Antibody variants against a bacterial thioredoxin

The target is a thioredoxin from Paraliobacillus, and the sequence used here may be one domain of it. Thioredoxins are small proteins that reduce disulfide bonds through a pair of cysteines in a C-x-x-C motif.

Target sequence: MVPIVKDNLPVADELGAMTFIHSPFCGTCHLARQILVKIEEEAGKNLFNEMNAALFPAFMQNKKIESVPCLFTISMNGEEQRIYSFEKMAQLSSALTHNG

In this chain the motif runs from C26 to C29. The antibody sits beside it, on a surface that is mostly nonpolar. P24 and F25 lie in the loop leading into the motif, A53, A54, L55 and M60 are helical, and V5 and V68 come from other loops. Polar groups are scattered among them, notably N52 on a strand and R33 on a helix.

The binder is an antibody Fv, numbered sequentially along each chain. Its residues carry the prefix H: or L:, and residues without a prefix belong to the target.

Starting design, heavy then light chain: VH: DVQLQESGPSLVKPSQTLSLTCSVTGDSITSDSWSWIRKFPGNRLEYMGYVDSSGETDYNPSLKSRISITRDTSKNQYYLDLNSVTTEDTATYYCANTAYDYWGQGTLVTVSA VL: DIVLTQSPATLSVTPGNSVSLSCRASQSKNSKLHWYQQKSHESPRLLIKAATTLVSGIPSRFSGSGSGTDFTLSINSVETEDFGMYFCQQTTFLWTTFGGGTKLEIK

This is the structural model for those sequences.
Amino acid sequence: MVPIVKDNLPVADELGAMTFIHSPFCGTCHLARQILVKIEEEAGKNLFNEMNAALFPAFMQNKKIESVPCLFTISMNGEEQRIYSFEKMAQLSSALTHNG
Amino acid sequence: DVQLQESGPSLVKPSQTLSLTCSVTGDSITSDSWSWIRKFPGNRLEYMGYVDSSGETDYNPSLKSRISITRDTSKNQYYLDLNSVTTEDTATYYCANTAYDYWGQGTLVTVSA
Amino acid sequence: DIVLTQSPATLSVTPGNSVSLSCRASQSKNSKLHWYQQKSHESPRLLIKAATTLVSGIPSRFSGSGSGTDFTLSINSVETEDFGMYFCQQTTFLWTTFGGGTKLEIK
């Protein structure tokens, strides 16, 4: 995953961006990370940004991120999606790995 | 299983830097966030700060001017440096993942002349 | 800022009796509360996560209840191995803090 830091924060707002939002204080975020890392391994490339929510409170507020773990996505049309379900995160594997 | 072990001096003189090492086995330190916590003689716990999976840090504001947390991913270790210590920094220091599922055994550090 | 107040500071109990430990939080929004046990010369052990969820491997005599700002750890039929310190911890995805603790001791 590509880490989001102060210097590259705008990358998380790009069309097509997929950002794994986690917190150090989150007991289940490790499980979500494992799901997404496995998807990247199967795809053979980086697919996701990763963002520590504790370092970017304004982004959390502006994007209305209500819980972690969260996979925050921006479609090529600019549509925002917030995925909180591990099942839905795992289901991305078929869309991302089979479509190349 | 994930295991954490603190190491470092048990005695530090006032005004010096307290430096501790946490060795992590059973998982990569890039897979989680890792924190330092201390317990004072009166049994009060204090969260000190963390280093996240990407190497970014955040600290308890009460310590922010004196604390540094770093890591070495090749050694699978992370570190605490606490500058300008006083006798009030005497405590048992713990390393833990920041979700607090895994804790080290703790190491007593005494600050004394 | 989150402030956790645990009460009582010390609780004396005869083994076999039941007890309740209190934790009051100054804020509740977007937060979770956890309970830890720490025995002498040991590291803290997570007992209850998210106010009510018993951690795997923790005896069923431990239970958590409460919501909002008022939380309780209950120990049904205290055993001699249960004596020690009990801490509550409140987390948001931005910050964490620990309570001052309750010492559970033999009466």

In the starting model, H:Y50 covers P24 and F25 and hydrogen-bonds to N52, as does H:D52. H:S53 hydrogen-bonds to R33, while H:E56 and H:D58 lie against L55. From the light chain, L:F93 reaches A53, M60 and V68, L:L94 touches A54, and L:T96 meets F25.

Nothing here has been measured in a laboratory: the structures are predicted, and each effect is called from how a structure prediction model scores the interface. Each variant is compared with the template, meaning the best design so far.

1. The first variant changes T to V at position L:92, in CDR-L3. It scores far below the template, which stays as it is. In the template, L:T92 only grazes F25, and the model gives no trustworthy placement for the valine. Valine is close to threonine in size but lacks its hydroxyl, so a lost polar interaction is possible. The contacts themselves do not explain so large a drop.

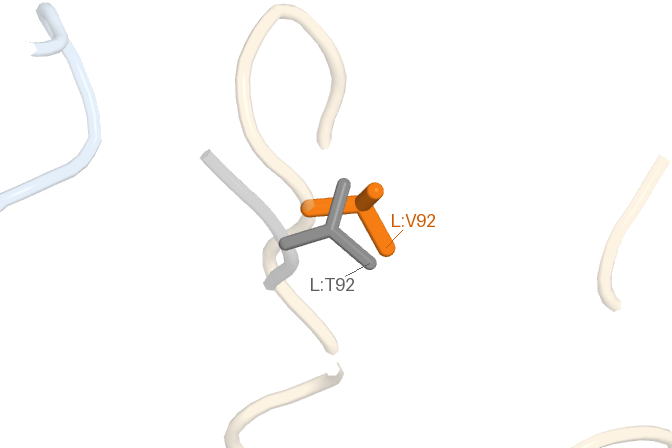
T to V at position L:92, laid onto the earlier design's pose, with the old side chain gray and the new one orange; no target residue is close enough to be drawn. Here and below, any dashes link polar atoms that lie close in one sampled model; some don't hold up in repeat predictions, and the text doesn't count them.

2. Two changes come together here: D to F at position H:58, in CDR-H2, and T to N at position L:91, in CDR-L3. By the model, this variant is much less likely to bind, and the template is kept. H:D58 rests on L55 and L:T91 just reaches F25, but neither replacement is placed reliably. Phenylalanine is far bulkier than aspartate and may not fit, though the pair cannot be separated.

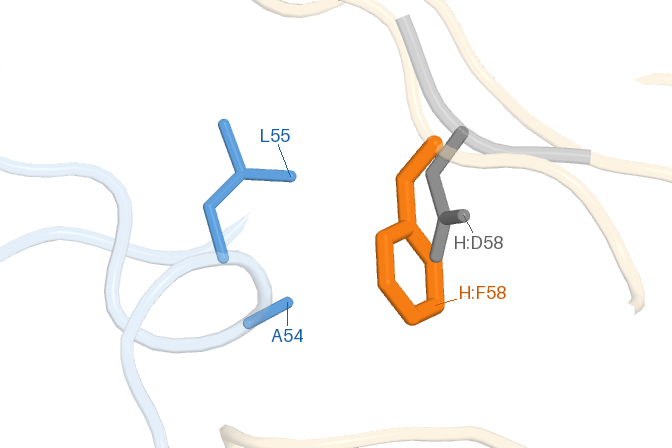
D to F at position H:58, with A54 and L55 of the target.

3. The next change is S to T at position H:54, in CDR-H2. Its score is about level with the template's, so it is not carried forward. Both side chains rest against P3. Threonine adds only one methyl group, which probably offers P3 little more. Elsewhere, L:L94 picks up a contact with A53, with no visible benefit to the score.

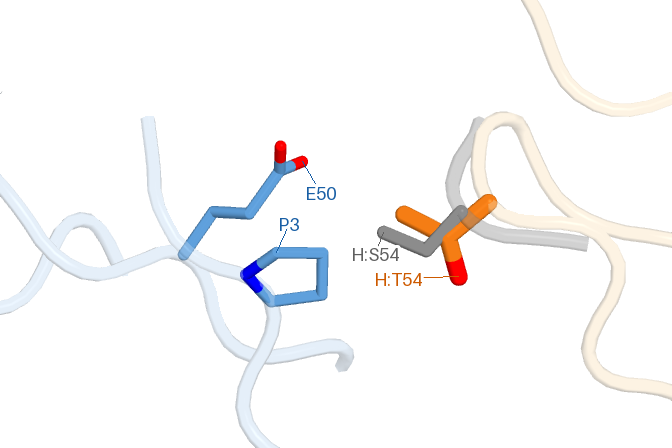
S to T at position H:54, with P3 and E50 of the target.

4. This variant changes S to N at position H:33, in CDR-H1. Predicted affinity is essentially unchanged, and the template stays. Asparagine keeps the contact with P24 that serine makes. Around it, L:F93 gains E66 and L:L94 gains A53, while H:S53 loses its hydrogen bond to R33. These gains and losses may roughly cancel.

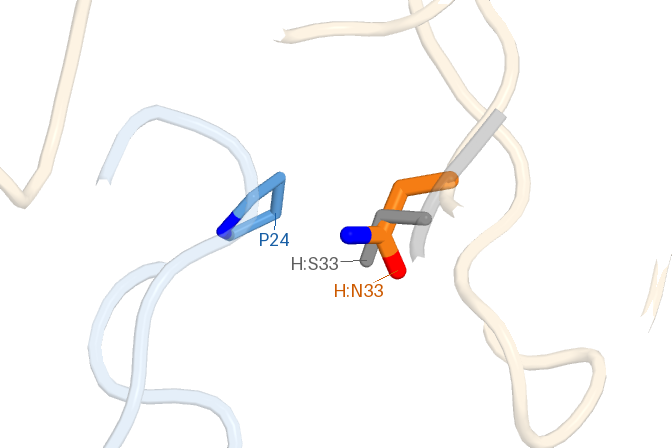
S to N at position H:33, with P24 of the target.

5. Here F becomes Y at position L:93, in CDR-L3. The two designs are practically tied by the score, and the template is retained. The residue's backbone still hydrogen-bonds to S23, and its ring still lies on A53 and M60, but contact with V68 is gone. The added hydroxyl finds no target partner in the model, which fits the lack of gain.

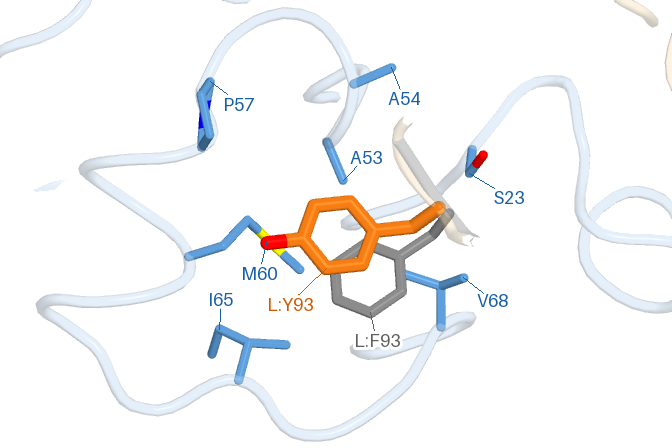
F to Y at position L:93, with S23, A53, A54, P57, M60, I65 and V68 of the target.

6. At position H:50, in CDR-H2, Y changes to L. The variant is far inferior by the score, so the template does not move. H:Y50 does two jobs, covering P24 and F25 and hydrogen-bonding to N52. Leucine is nonpolar and has no aromatic ring, so it can at best do part of that work. The model does not place it with confidence.

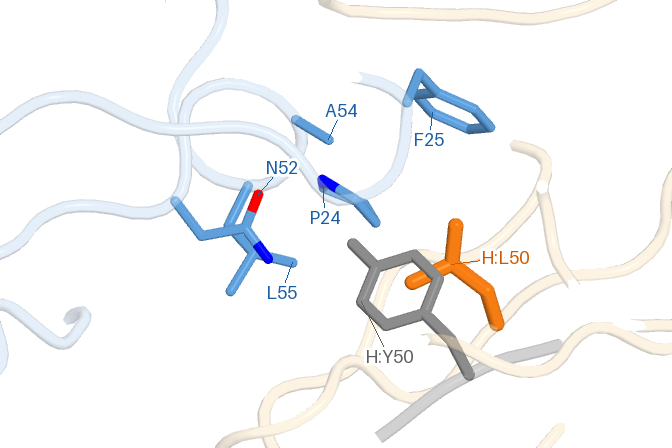
Y to L at position H:50, with P24, F25, N52, A54 and L55 of the target.

7. The change is S to Y at position H:53, in CDR-H2. This variant scores above the template and replaces it. The serine offers one hydrogen bond to R33. The tyrosine instead lies against H22 and R33, and its side chain hydrogen-bonds to the backbone of H30. A large aromatic residue that can also hydrogen-bond probably suits this mixed, polar-edged patch better than a small serine.

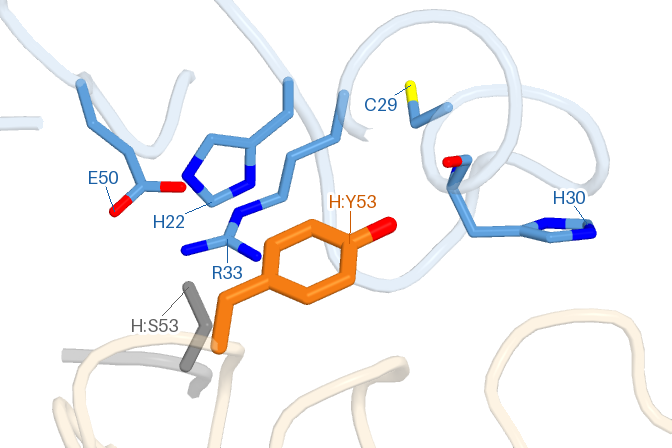
S to Y at position H:53, with H22, C29, H30, R33 and E50 of the target.

8. Position H:53 changes again, now from Y to G. Predicted affinity decreases plainly, and the tyrosine stays in the template. Glycine has no side chain, so the contacts with H22 and R33 and the hydrogen bond to the backbone of H30 all disappear, with nothing steady in their place. The loss agrees with the previous result: side-chain contact at this position appears to count.

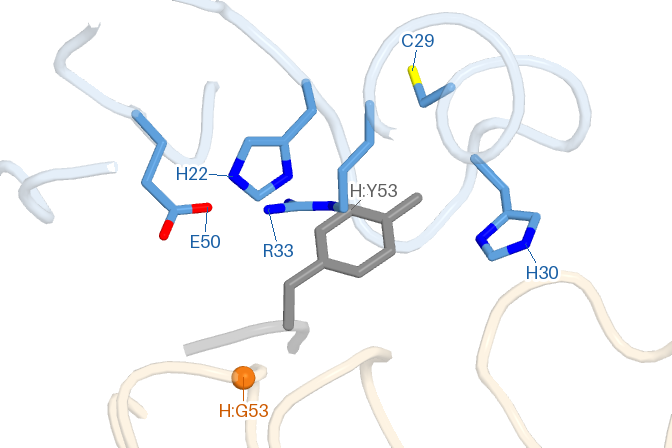
Y to G at position H:53, with H22, C29, H30, R33 and E50 of the target.

9. This variant pairs D to V at position H:52, in CDR-H2, with T to S at position L:96, in CDR-L3. It falls far below the template, which is kept. H:D52 hydrogen-bonds to N52, something a valine side chain cannot do, and L:T96 rests on F25. The new residues are not placed reliably. Losing the polar partner of N52 may matter more than trimming a methyl group, but the two changes are not tested apart.

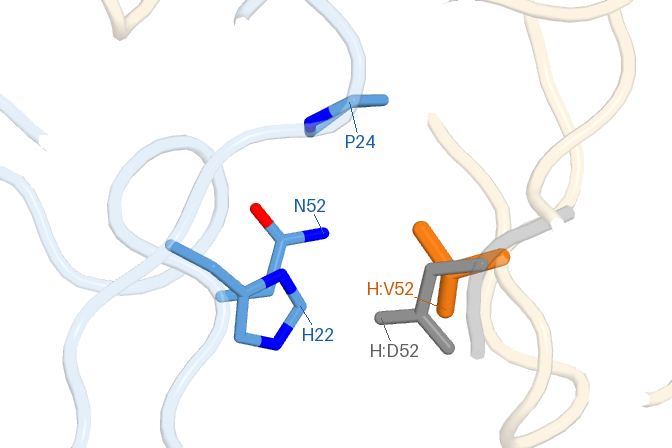
D to V at position H:52, with H22, P24 and N52 of the target.

10. Y changes to H at position H:50. By the model, this variant is far less likely to bind, and the template holds. Histidine is aromatic and polar, yet its ring is smaller than tyrosine's and it lacks the phenol hydroxyl. Together with the leucine result, this suggests that P24, F25 and N52 call for tyrosine's size and polarity combined. The histidine's own pose is too uncertain to read.

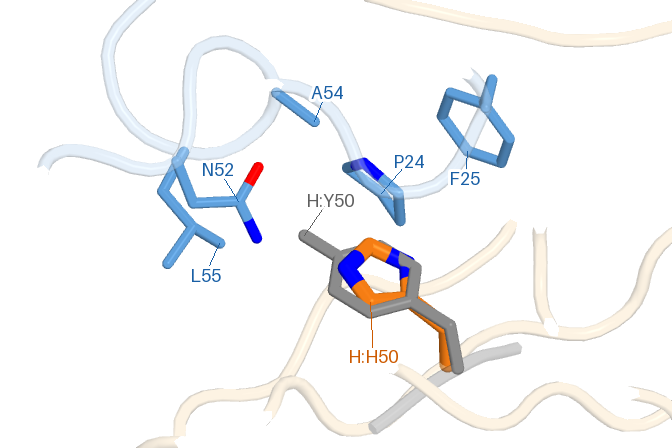
Y to H at position H:50, with P24, F25, N52, A54 and L55 of the target.

11. Two heavy-chain changes arrive together: E to Q at position H:56, in CDR-H2, and A to L at position H:99, in CDR-H3. The pair is superior by the score and becomes the new template. The glutamine keeps V5 and L55 and adds a side-chain hydrogen bond to the backbone of I4. The leucine covers F25, C26 and G27, where the alanine merely brushed G27. Greater nonpolar coverage probably helps, although the credit cannot be divided. The gain comes despite two losses, H:Y53's bond to H30 and L:F93's contact with M60.

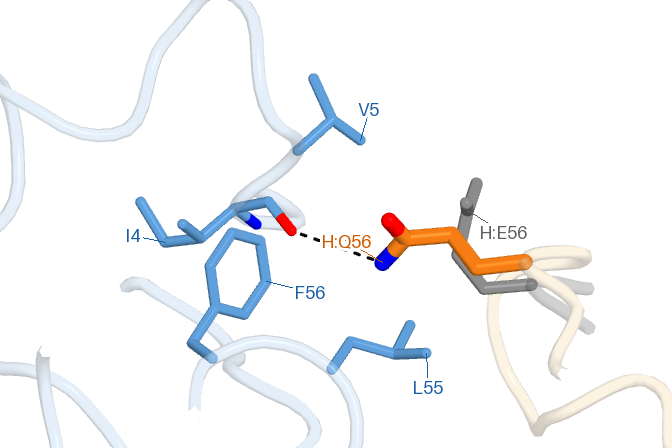
E to Q at position H:56, with I4, V5, L55 and F56 of the target.

12. In CDR-L3, W changes to Q at position L:95. The score hardly moves, and the template remains. The tryptophan, for all its size, only skims F25, and the glutamine does the same. With so little target contact to lose, a neutral result is unsurprising.

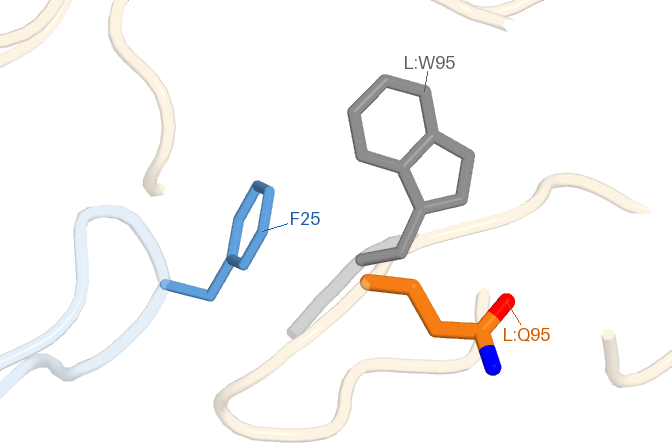
W to Q at position L:95, with F25 of the target.

13. Y to M at position H:50 is combined with D to A at position H:58. The variant scores far below the template and is set aside. Methionine still touches P24 and reaches L55, but gives up F25 and the hydrogen bond to N52. The alanine only grazes A54 and L55. New light-chain contacts with M60 and E66 do not make up for this. Loss of the tyrosine is a likely contributor, given the earlier results there, but the share of H:58 is unknown.

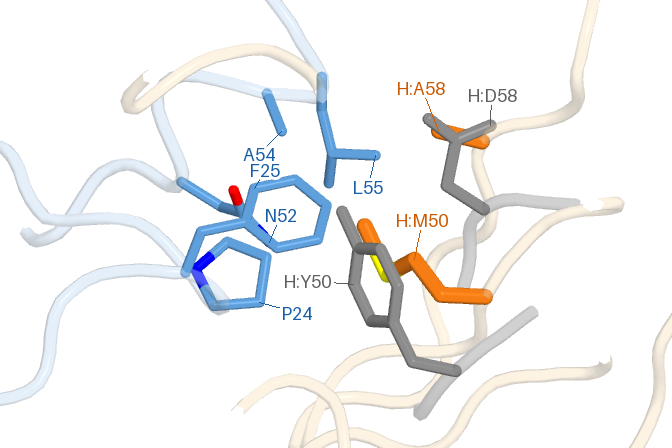
Y to M at position H:50 and D to A at position H:58, with P24, F25, N52, A54 and L55 of the target.

14. Neighbouring light-chain residues change together: F to I at position L:93 and L to F at position L:94. Predicted affinity increases, and this variant becomes the template. The isoleucine keeps the backbone hydrogen bond to S23 and the contact with V68, but leaves A53. The new phenylalanine covers A53, A54 and P57, where the leucine touched only A54. The larger ring on this nonpolar helical patch is a plausible source of the gain, though the pair is not separated.

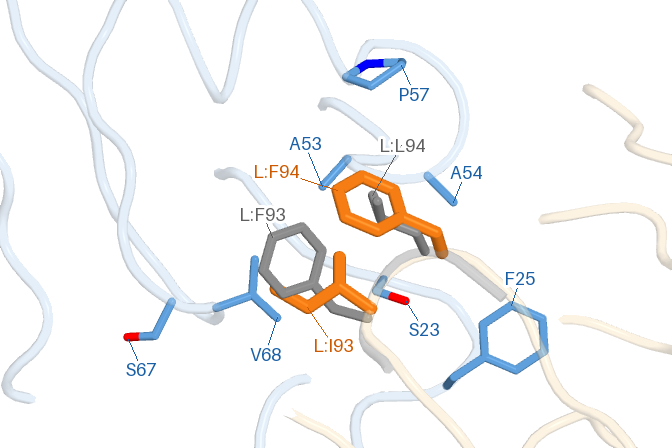
F to I at position L:93 and L to F at position L:94, with S23, F25, A53, A54, P57, S67 and V68 of the target.

15. At position H:54, S changes to L. The variant scores above the template and takes its place. Leucine keeps P3 and also reaches E50, so its greater nonpolar bulk probably covers more than serine or threonine can. Nearby, H:Y53 now hydrogen-bonds to H22, R33 and E50, while it and H:D32 let go of H30. How much of the benefit comes from that rearrangement is unclear.

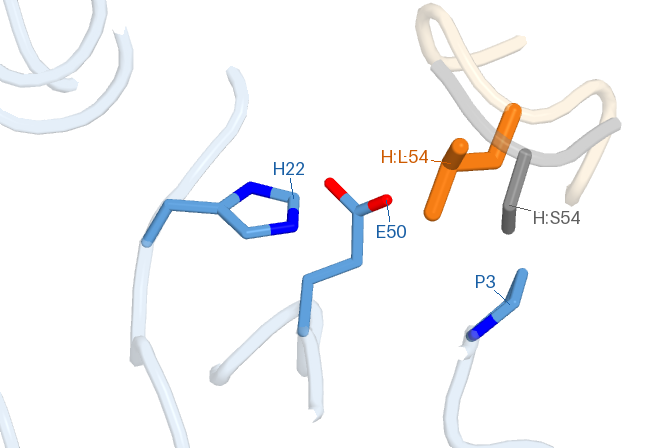
S to L at position H:54, with P3, H22 and E50 of the target.

16. This variant joins L to A at position H:99 with I to T at position L:93. It is inferior by the score, and the template stays. The alanine gives up F25, C26 and G27 and only brushes P24. The threonine retains both the backbone hydrogen bond to S23 and the contact with V68. The contacts therefore point toward the lost leucine, but the paired test cannot prove it.

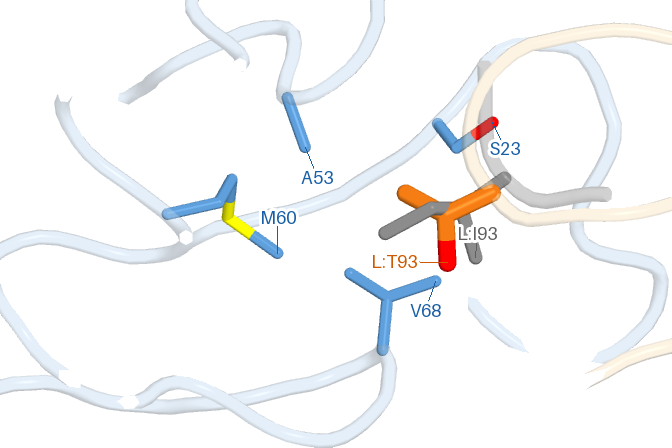
I to T at position L:93, with S23, A53, M60 and V68 of the target.

17. The changes are S to T at position H:33 and D to R at position H:58. Predicted affinity drops sharply, and the template is unchanged. Yet the threonine still meets P24, and the arginine keeps L55 while its side chain hydrogen-bonds to the backbone of A54. The one listed loss is H:T98's hydrogen bond to the backbone of P24. That seems too little to explain the size of the fall; reversing the charge at H:58 may contribute.

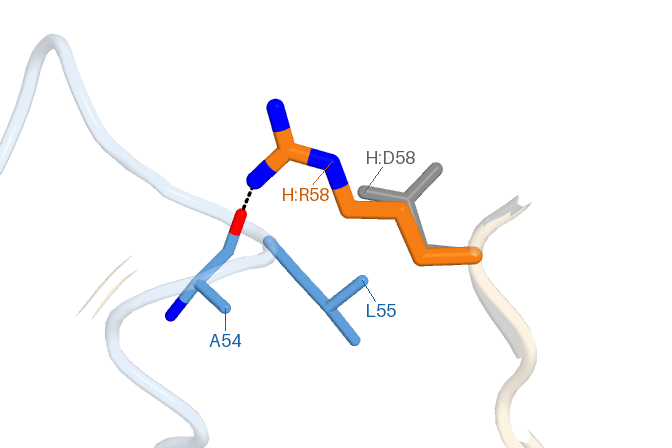
D to R at position H:58, with A54 and L55 of the target.

The best design overall is the variant with leucine at H:54. It also carries H:Y53, H:Q56, H:L99, L:I93 and L:F94, and it scores far above the starting design.

Final design, heavy then light chain: VH: DVQLQESGPSLVKPSQTLSLTCSVTGDSITSDSWSWIRKFPGNRLEYMGYVDYLGQTDYNPSLKSRISITRDTSKNQYYLDLNSVTTEDTATYYCANTLYDYWGQGTLVTVSA VL: DIVLTQSPATLSVTPGNSVSLSCRASQSKNSKLHWYQQKSHESPRLLIKAATTLVSGIPSRFSGSGSGTDFTLSINSVETEDFGMYFCQQTTIFWTTFGGGTKLEIK

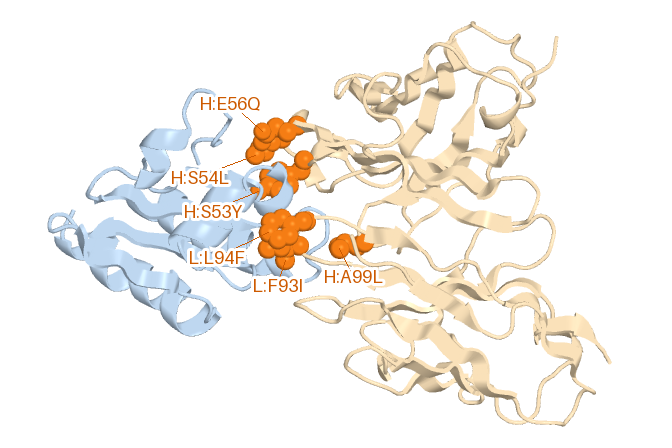
The whole final complex, with the target pale blue, the binder pale orange, and the side chains that differ from the start as orange spheres.

What the predictions favor for this target is a broad nonpolar surface with a few well-placed polar groups. The firmest lesson is at H:50, where tyrosine covers P24 and F25 and bonds to N52. Leucine and histidine each fail there in the model, and methionine does too, in a pair. At H:53, a tyrosine that reaches H22 and R33 is preferred over both serine and glycine.

At H:54, leucine is favored against P3 and E50, while threonine brings nothing over serine. Leucine at H:99 and phenylalanine at L:94 appear to suit the surfaces around F25 to G27 and A53 to P57, but both were tested only in pairs. The same doubt covers glutamine at H:56. L:93 seems tolerant, since tyrosine matches phenylalanine, and its backbone bond to S23 survives every change tried.

The predictions advise against disturbing H:D58, because phenylalanine, alanine and arginine all coincide with large drops, though always beside a second change. H:D52, the other partner of N52, deserves similar caution on the strength of one paired test. L:T92 is best left alone even though its contacts do not say why. By contrast, H:S33 accepts asparagine and L:W95 accepts glutamine at no predicted cost, so neither looks like a position that carries the interface.